Scientist: The target is a DUF7352 domain-containing protein from Nitrincola, with this sequence: MKTIRQVTLDAHKPVNELLLREGYRIVKTEFSLLNQSIVAWIEEPLRADLPLLPCFLKVIENSQPVPLVYEYVSSAFNPFESKAVHLFKVPESVARAEPTTLSAVA

The starting design is a minibinder of 65 residues: MREMKERLMLRGFEGSVEFLENSQGEEAAIRFLENNYSYMSRRVREIMEKKYPKEFRELERRRRQ

Computed backbone of the complex, before any changes:
């Protein structure tokens, strides 16, 4: 048995950290007009005995370079700015090696 | 003007398809179109179909299944 929930992402953060039940799947990305922000729809097992795993997501725009180790998830079109944003999964080792407070300087 | 808004929308979709095809491959571009083409006006959709006929032909096949 599975559940699905909506999670709001912040396009201005270097990385968005989520805690998701093992076996999760990111089903869809869309732009929420109400929140004026990107949301992800996430499917999770309805099983309390499975552990919560960290998931690191980054919002990338057209023309931005994308490291090869990042895993493409999905994209959403922003109708107000007439441009797309692309959601990528960042490996935990990369996300943790650059803390949000200090790594942004380099 | 509505026509300027449609030009910006067209550029946004074109740029996104090109970004995805170049960085992630054709499948990613087709999925992007499948999930977001409802934002396109009829005129933008017609232009995109002419520019990316292979992608839209595959999109149409998937939507019929």
């Amino acid at each position: 048995m599975k559940t699905i929930r909506q999670v709001t992402l912040d396009a201005h953060k270097p990385v968005n950290e989520l805690l998701l039940r093992e076996g999760y799947r990111i089903v869809k990305t869309e732009f929420s007009l109400l929140n004026q922000s990107i949301v992800a729809w996430i499917e999770e097992p309805l099983r309390a005995d499975l552990p919560l795993l960290p998931c690191f997501l980054k919002v990338i725009e057209n023309s931005q370079p994308v490291p090869l180790v990042y895993e493409y998830v999905s994209s959403a079109f922003n109708p107000f700015e007439s441009k797309a944003v692309h959601l990528f999964k960042v490996p935990e080792s990369v996300a943790r090696a650059e803390p949000t407070t200090l790594s942004a300087v380099a | 003007m509505r026509e300027m808004k449609e030009r910006l929308m067209l550029r946004g979709f074109e740029g996104s398809v090109e970004f995805l095809e170049n960085s992630q491959g054709e499948e990613a571009a087709i999925r992007f179109l499948e999930n977001n083409y409802s934002y396109m006006s009829r005129r933008v959709r017609e232009i995109m179909e002419k520019k990316y006929p292979k992608e839209f032909r595959e999109l149409e096949r998937r939507r019929r299944q």

Where does it sit?

Colleague: Two binder helices lie across the target's strands and neighboring loops. From helix 1, Phe13 meets target Phe77, Ser16 hydrogen-bonds to target Asn62, and Phe19, Leu20 and Gln24 cover a patch including target Val66, Tyr72, His86 and Phe88. From helix 2, Ala28, Phe32, Asn36 and Tyr39 follow the target from Tyr72 to Pro79. The structures and affinity changes are all predictions, with no experimental measurements behind them.

Scientist: What does the binder mutation Leu20Phe do?

Colleague: Predicted affinity is essentially unchanged. The ring keeps leucine's contacts with target Tyr72 and His86 and also reaches Phe88, while binder Leu8 picks up target Phe80, Glu81 and Ser82. Losses elsewhere may offset this, including the hydrogen bond from binder Asn36 to the backbone of target Phe77. The starting design remains the current lead.

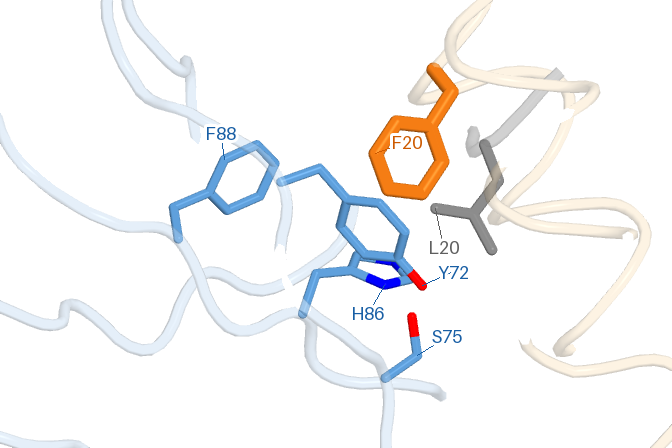
Leu20Phe, with the old side chain in gray, the new one in orange, and target Tyr72, Ser75, His86 and Phe88 in blue. These views use one predicted model apiece and draw its polar contacts as dashes; the discussion ignores those that don't recur across predictions.

Scientist: And Phe13Leu, in the same helix?

Colleague: The predicted effect is negative. Phenylalanine rests against target Phe77, whereas the variant has no reliable placement on the target. Leucine may be a poor substitute for contact between aromatic rings, though that is an inference. Phe13 stays.

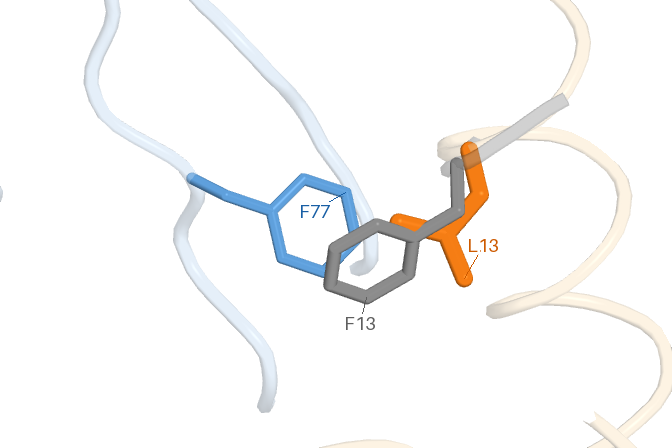
Phe13Leu, shown with target Phe77.

Scientist: What about its neighbor, with Gly12Thr?

Colleague: Predicted affinity increases. Glycine has no side chain and only grazes the target. Threonine packs against target Phe77, Ser82, Lys83 and Ala84 and hydrogen-bonds to the Ser82 backbone. Its methyl and hydroxyl groups seem to suit this partly polar niche, outweighing the loss of binder Phe32's packing and Asn36's hydrogen bond at target Phe77. This variant becomes the current lead.

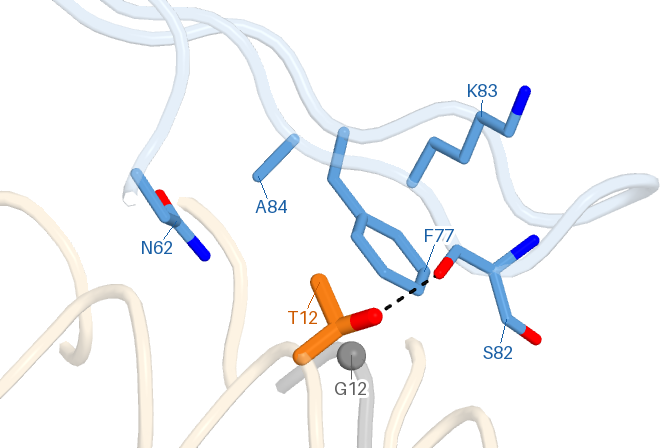
Gly12Thr among target Asn62, Phe77, Ser82, Lys83 and Ala84.

Scientist: How do Met9Leu, Phe19Trp, Ala28Trp and Tyr39Trp fare together?

Colleague: They are expected to reduce affinity. In helix 1, Leu9 gains packing against target Phe77 and Pro79, but Trp19 trades target Ile60, Asn62 and Val66 for Ser63. The tryptophans in helix 2 reach no new partners. Binder Thr12 also loses its hydrogen bond to target Ser82 and some packing. The added bulk may displace helix 1, but no single mutation can be blamed, and none is kept.

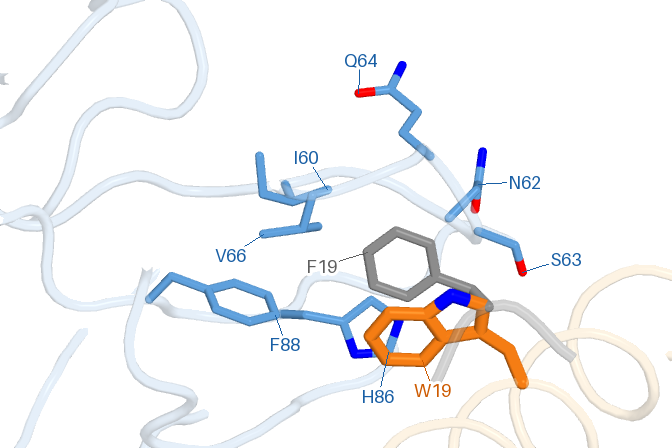
Phe19Trp, with target residues including Ile60, Asn62, Ser63, Val66, His86 and Phe88.

Scientist: Suppose the mutations are Phe13Tyr, Ala28Phe, Arg31Glu and Tyr39Phe.

Colleague: Predicted affinity decreases sharply. Binder positions 13 and 28 still meet target Phe77 and Tyr72, respectively. In helix 2, however, Glu31 loses arginine's hydrogen bond to the backbone of target Val73, and Phe39 lacks tyrosine's steady packing against target Phe77 and Pro79. A glutamate side chain cannot replace arginine as a hydrogen-bond donor, which may be part of the cost. The current lead stands.

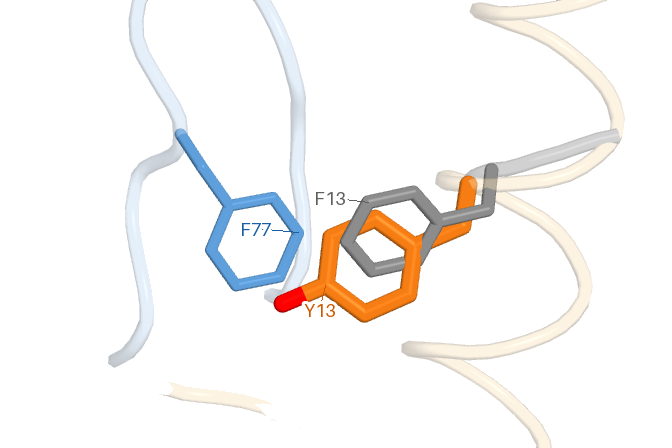
Phe13Tyr beside target Phe77.

Scientist: What happens with Phe13Leu, Arg31Lys, Phe32Tyr and Tyr39Arg?

Colleague: The predicted effect is strongly negative, and no dependable bound structure emerges. The original residues engage target Val73, Ser75, Phe77, Pro79 and Ala84, so much of the interface changes at once. Phe13Leu is already unfavorable alone, but the shares of the helix 2 mutations cannot be separated. The variant is dropped.

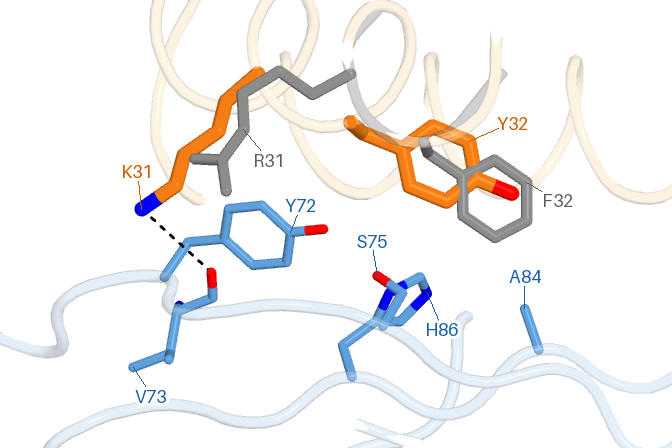
Phe32Tyr and Arg31Lys, with target Tyr72, Val73, Ser75, Ala84 and His86.

Scientist: And Phe19Leu by itself?

Colleague: Predicted affinity increases greatly. Leucine gives up target Ile60 but retains Asn62, Val66, His86 and Phe88. New hydrogen bonds link binder Ser16 to target His86, and binder Gln24 to the backbone of target Tyr70 and Tyr72, although binder Leu20 and Asn36 lose some packing. A smaller hydrophobic side chain may let helix 1 settle more favorably. Leu19 joins Thr12 in the current lead.

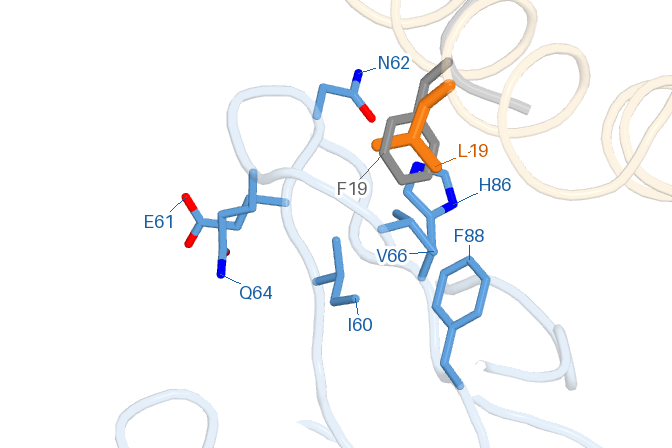
Phe19Leu, with target residues including Ile60, Asn62, Val66, His86 and Phe88.

Scientist: What does Lys5Asn do, near the beginning of helix 1?

Colleague: The predicted effect is about neutral. Lysine only brushes target Pro79 and Ser82, and asparagine only brushes Ser82, so there seems to be little interaction at stake. The current lead keeps Lys5.

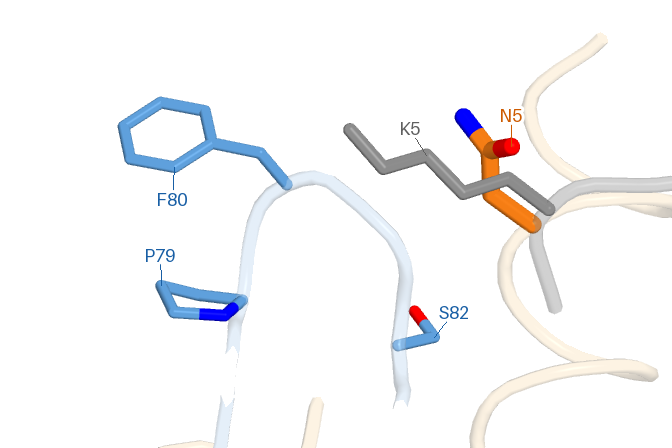
Lys5Asn near target Pro79, Phe80 and Ser82.

Scientist: How about Gly15Ala, Leu19Met, Leu20Glu and Ala28Ser?

Colleague: That combination is expected to reduce affinity substantially, and its position on the target is uncertain. In the current lead, Leu19 covers the patch around target Val66, while Leu20 and Ala28 lean on target Tyr72. Placing a charge and a hydroxyl against that ring could be costly, since both favor water, but the mutations are not isolated here. None carries forward.

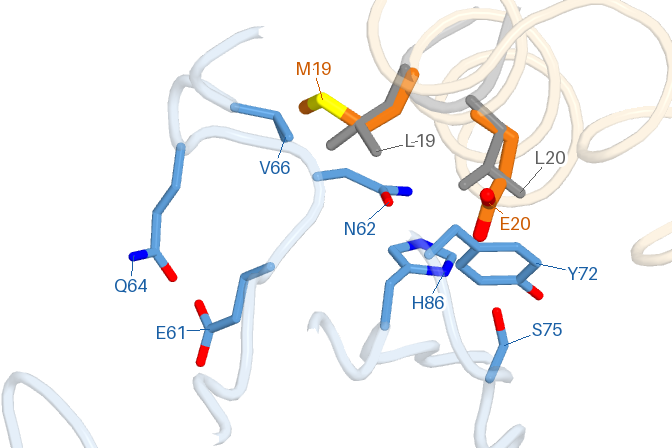
Leu19Met and Leu20Glu laid onto the earlier design's pose, with target residues including Asn62, Val66, Tyr72 and His86.

Scientist: What about Leu20Asp alone?

Colleague: Predicted affinity decreases steeply. Leucine packs against target Tyr72, while the aspartate variant finds no convincing bound arrangement. Since phenylalanine is tolerated here, the likely need is for a sizable nonpolar surface, which a short, charged side chain lacks. Leu20 stays.

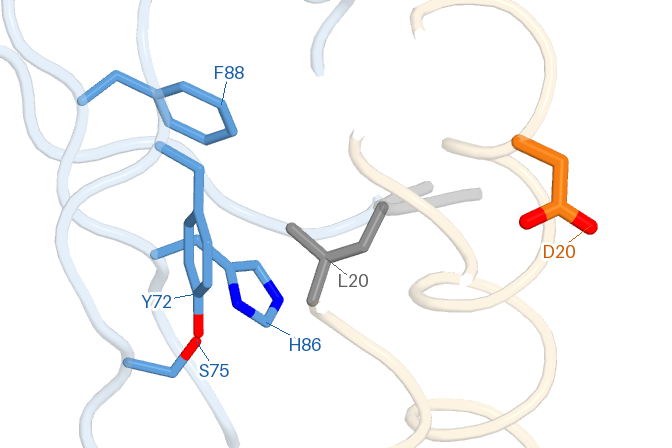
Leu20Asp laid onto the earlier design's pose, with target Tyr72, Ser75, His86 and Phe88.

Scientist: What comes of Gly15Glu, Asn36His and Leu59Val?

Colleague: The predicted effect is positive. In helix 1, Glu15 packs against target Asn62, which glycine hardly reaches. In helix 2, His36 replaces a glancing contact with packing against target Ser75 and Phe77 and a hydrogen bond to the Ser75 backbone, both jobs that suit its polar ring. Val59, in helix 4, has no lasting target contact, like the leucine before it. Binder Lys5 also gains a hydrogen bond to the backbone of target Pro79, and binder Met9 meets target Phe77. The credit cannot be divided, and all three mutations enter the current lead.

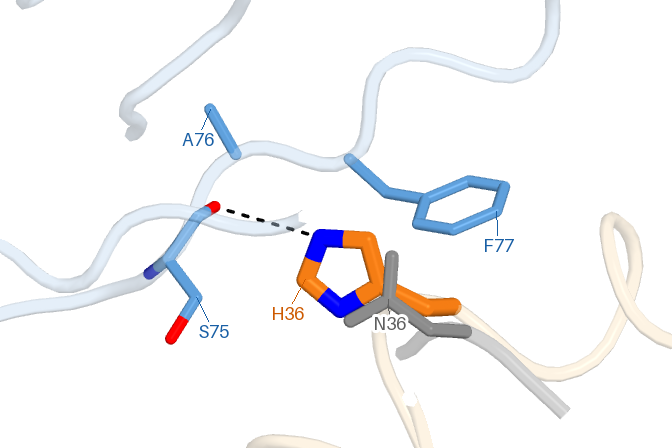
Asn36His alongside target Ser75, Ala76 and Phe77.

Scientist: And Ser16Met, in helix 1?

Colleague: A large decrease in affinity is predicted. Serine hydrogen-bonds to target Asn62 and His86, and the variant cannot be placed with confidence. Methionine has no hydroxyl and is much longer, so it probably both removes those bonds and crowds the site. Ser16 is retained.

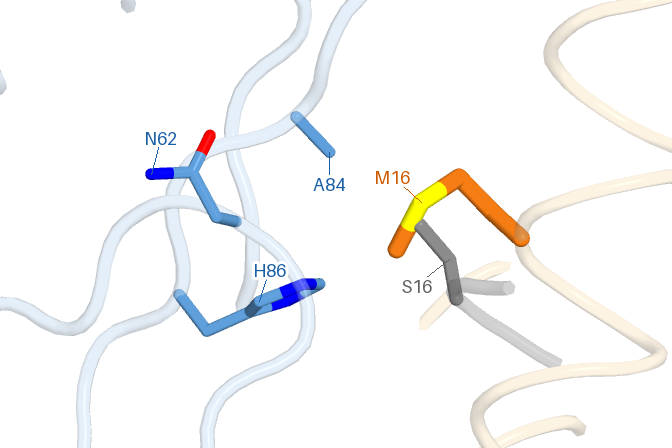
Ser16Met, with target Asn62, Ala84 and His86.

Scientist: How does a variant with Lys5Arg, Leu19Tyr and Ile30Val compare?

Colleague: Its predicted effect is strongly negative. Tyr19 gains a hydrogen bond to the backbone of target Gln64 but leaves Val66 and Phe88. Arg5 loses lysine's bond to target Pro79, and binder position 30 has no steady contact either way. Binder Thr12 and Glu15 lose contacts with target Asn62, as does Ser16 with target His86. This fits the idea that large rings at position 19 disturb helix 1, though the other mutations may contribute. The current lead is unchanged.

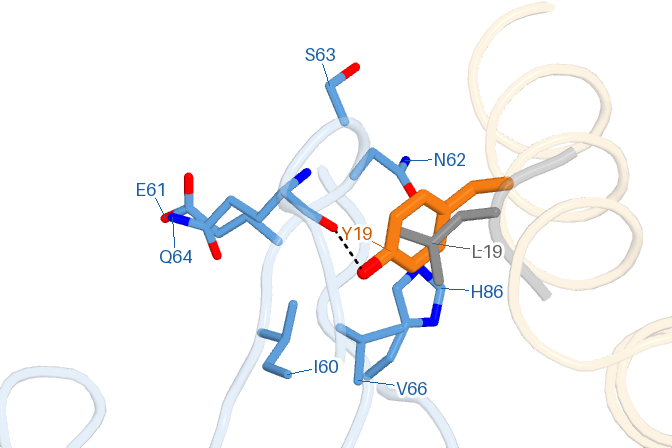
Leu19Tyr, with target residues including Asn62, Gln64, Val66 and His86.

Scientist: What about Met4Glu, Gln24Ser, Met40Leu and Glu55Ile?

Colleague: Together they are expected to enhance affinity, though the contacts do not explain why. Ser24, in helix 1, loses glutamine's hydrogen bonds to the target backbone and only skims target Tyr72 and Phe88. The other positions, in helix 1, a loop and helix 4, make no stable target contact before or after. Binder Leu20 regains target His86, while binder Met9 leaves target Phe77. This variant becomes the current lead.

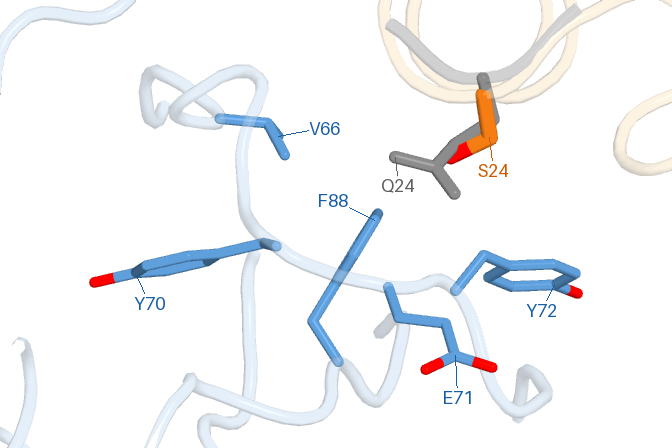
Gln24Ser, with target Val66, Tyr70, Glu71, Tyr72 and Phe88.

Scientist: And Glu15Thr, Leu20Asp, Phe32Thr and His36Phe?

Colleague: Predicted affinity decreases markedly, with no trustworthy complex to inspect. The replaced residues contact target Asn62, Tyr72, Ser75, Phe77 and His86. Leu20Asp might be enough to explain it, given its effect alone, but Thr32 also removes an aromatic ring, and the Phe36 side chain cannot hydrogen-bond as histidine does. These mutations are set aside.

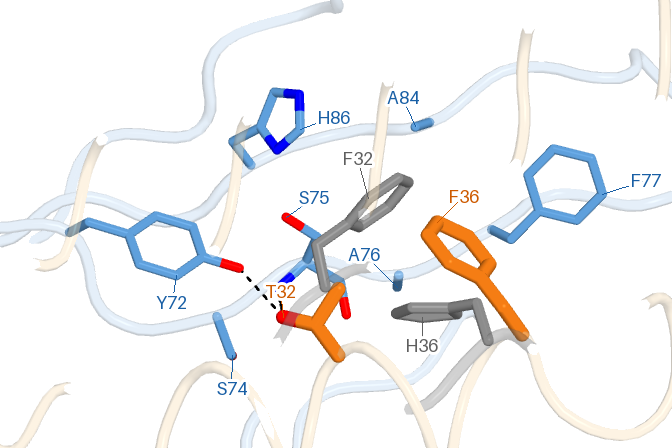
His36Phe and Phe32Thr, with target residues including Ser75, Phe77, Ala84 and His86.

Scientist: What do Leu20Met, Ser23Phe and Arg31His do?

Colleague: They are expected to reduce affinity greatly. Phe23, in helix 1, extends serine's contact with target Val66 to Leu68 and Phe88. But Met20 loses target His86, and His31 loses arginine's packing against target Tyr72 and its bond to the Val73 backbone. Binder Leu19 shifts from target Asn62 and Val66 to Tyr72, and binder Ser16 loses its bond to target His86. The new packing apparently fails to compensate, so the current lead stays.

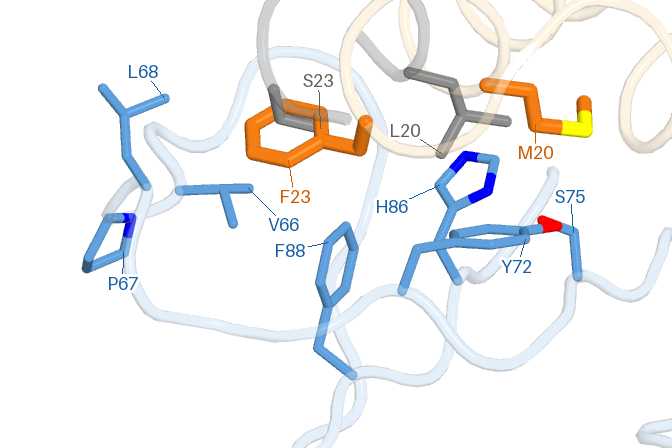
Ser23Phe and Leu20Met, with target residues including Val66, Leu68, Tyr72, His86 and Phe88.

Scientist: Which design is best overall?

Colleague: The one carrying Met4Glu, Gly12Thr, Gly15Glu, Phe19Leu, Gln24Ser, Asn36His, Met40Leu, Glu55Ile and Leu59Val. Its predicted affinity is far above that of the starting design, and its interface is modelled with confidence. Its sequence is: MREEKERLMLRTFEESVELLENSSGEEAAIRFLENHYSYLSRRVREIMEKKYPKIFREVERRRRQ

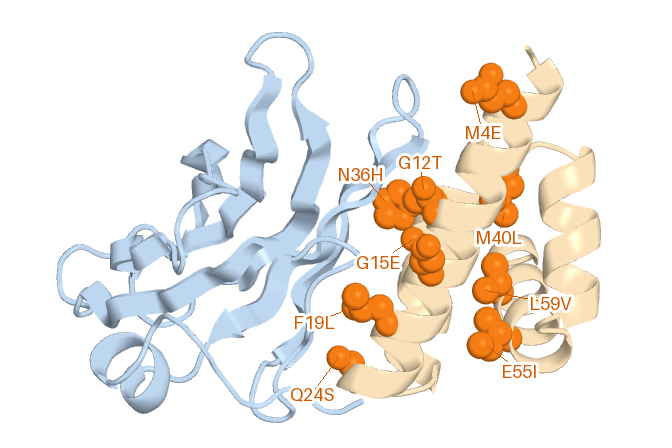
The whole final complex, with the target in pale blue, the binder in pale orange, and side chains that differ from the start as orange spheres.

Scientist: So what does this target want from a binder?

Colleague: The predictions favor a closely fitted helix 1. That means threonine at 12 to pack and hydrogen-bond near target Ser82, phenylalanine at 13 against target Phe77, and a small polar serine at 16 between target Asn62 and His86. Leucine suits 19, beside target Val66 and Phe88, and leucine or phenylalanine suits 20, against target Tyr72. Single mutations support each of these.

The evidence elsewhere comes from combined mutations and is less certain. It favors glutamate at binder position 15, arginine at 31 and histidine at 36 to bond to the target's strand backbone, and aromatic packing from binder Phe32 and Tyr39. The predictions argue against an acidic residue at 20, a long side chain at 16, large rings at 19, and losing the ring at 13. They also discourage adding bulk that gains contacts at the expense of those already made by binder Thr12, Ser16 and Leu19.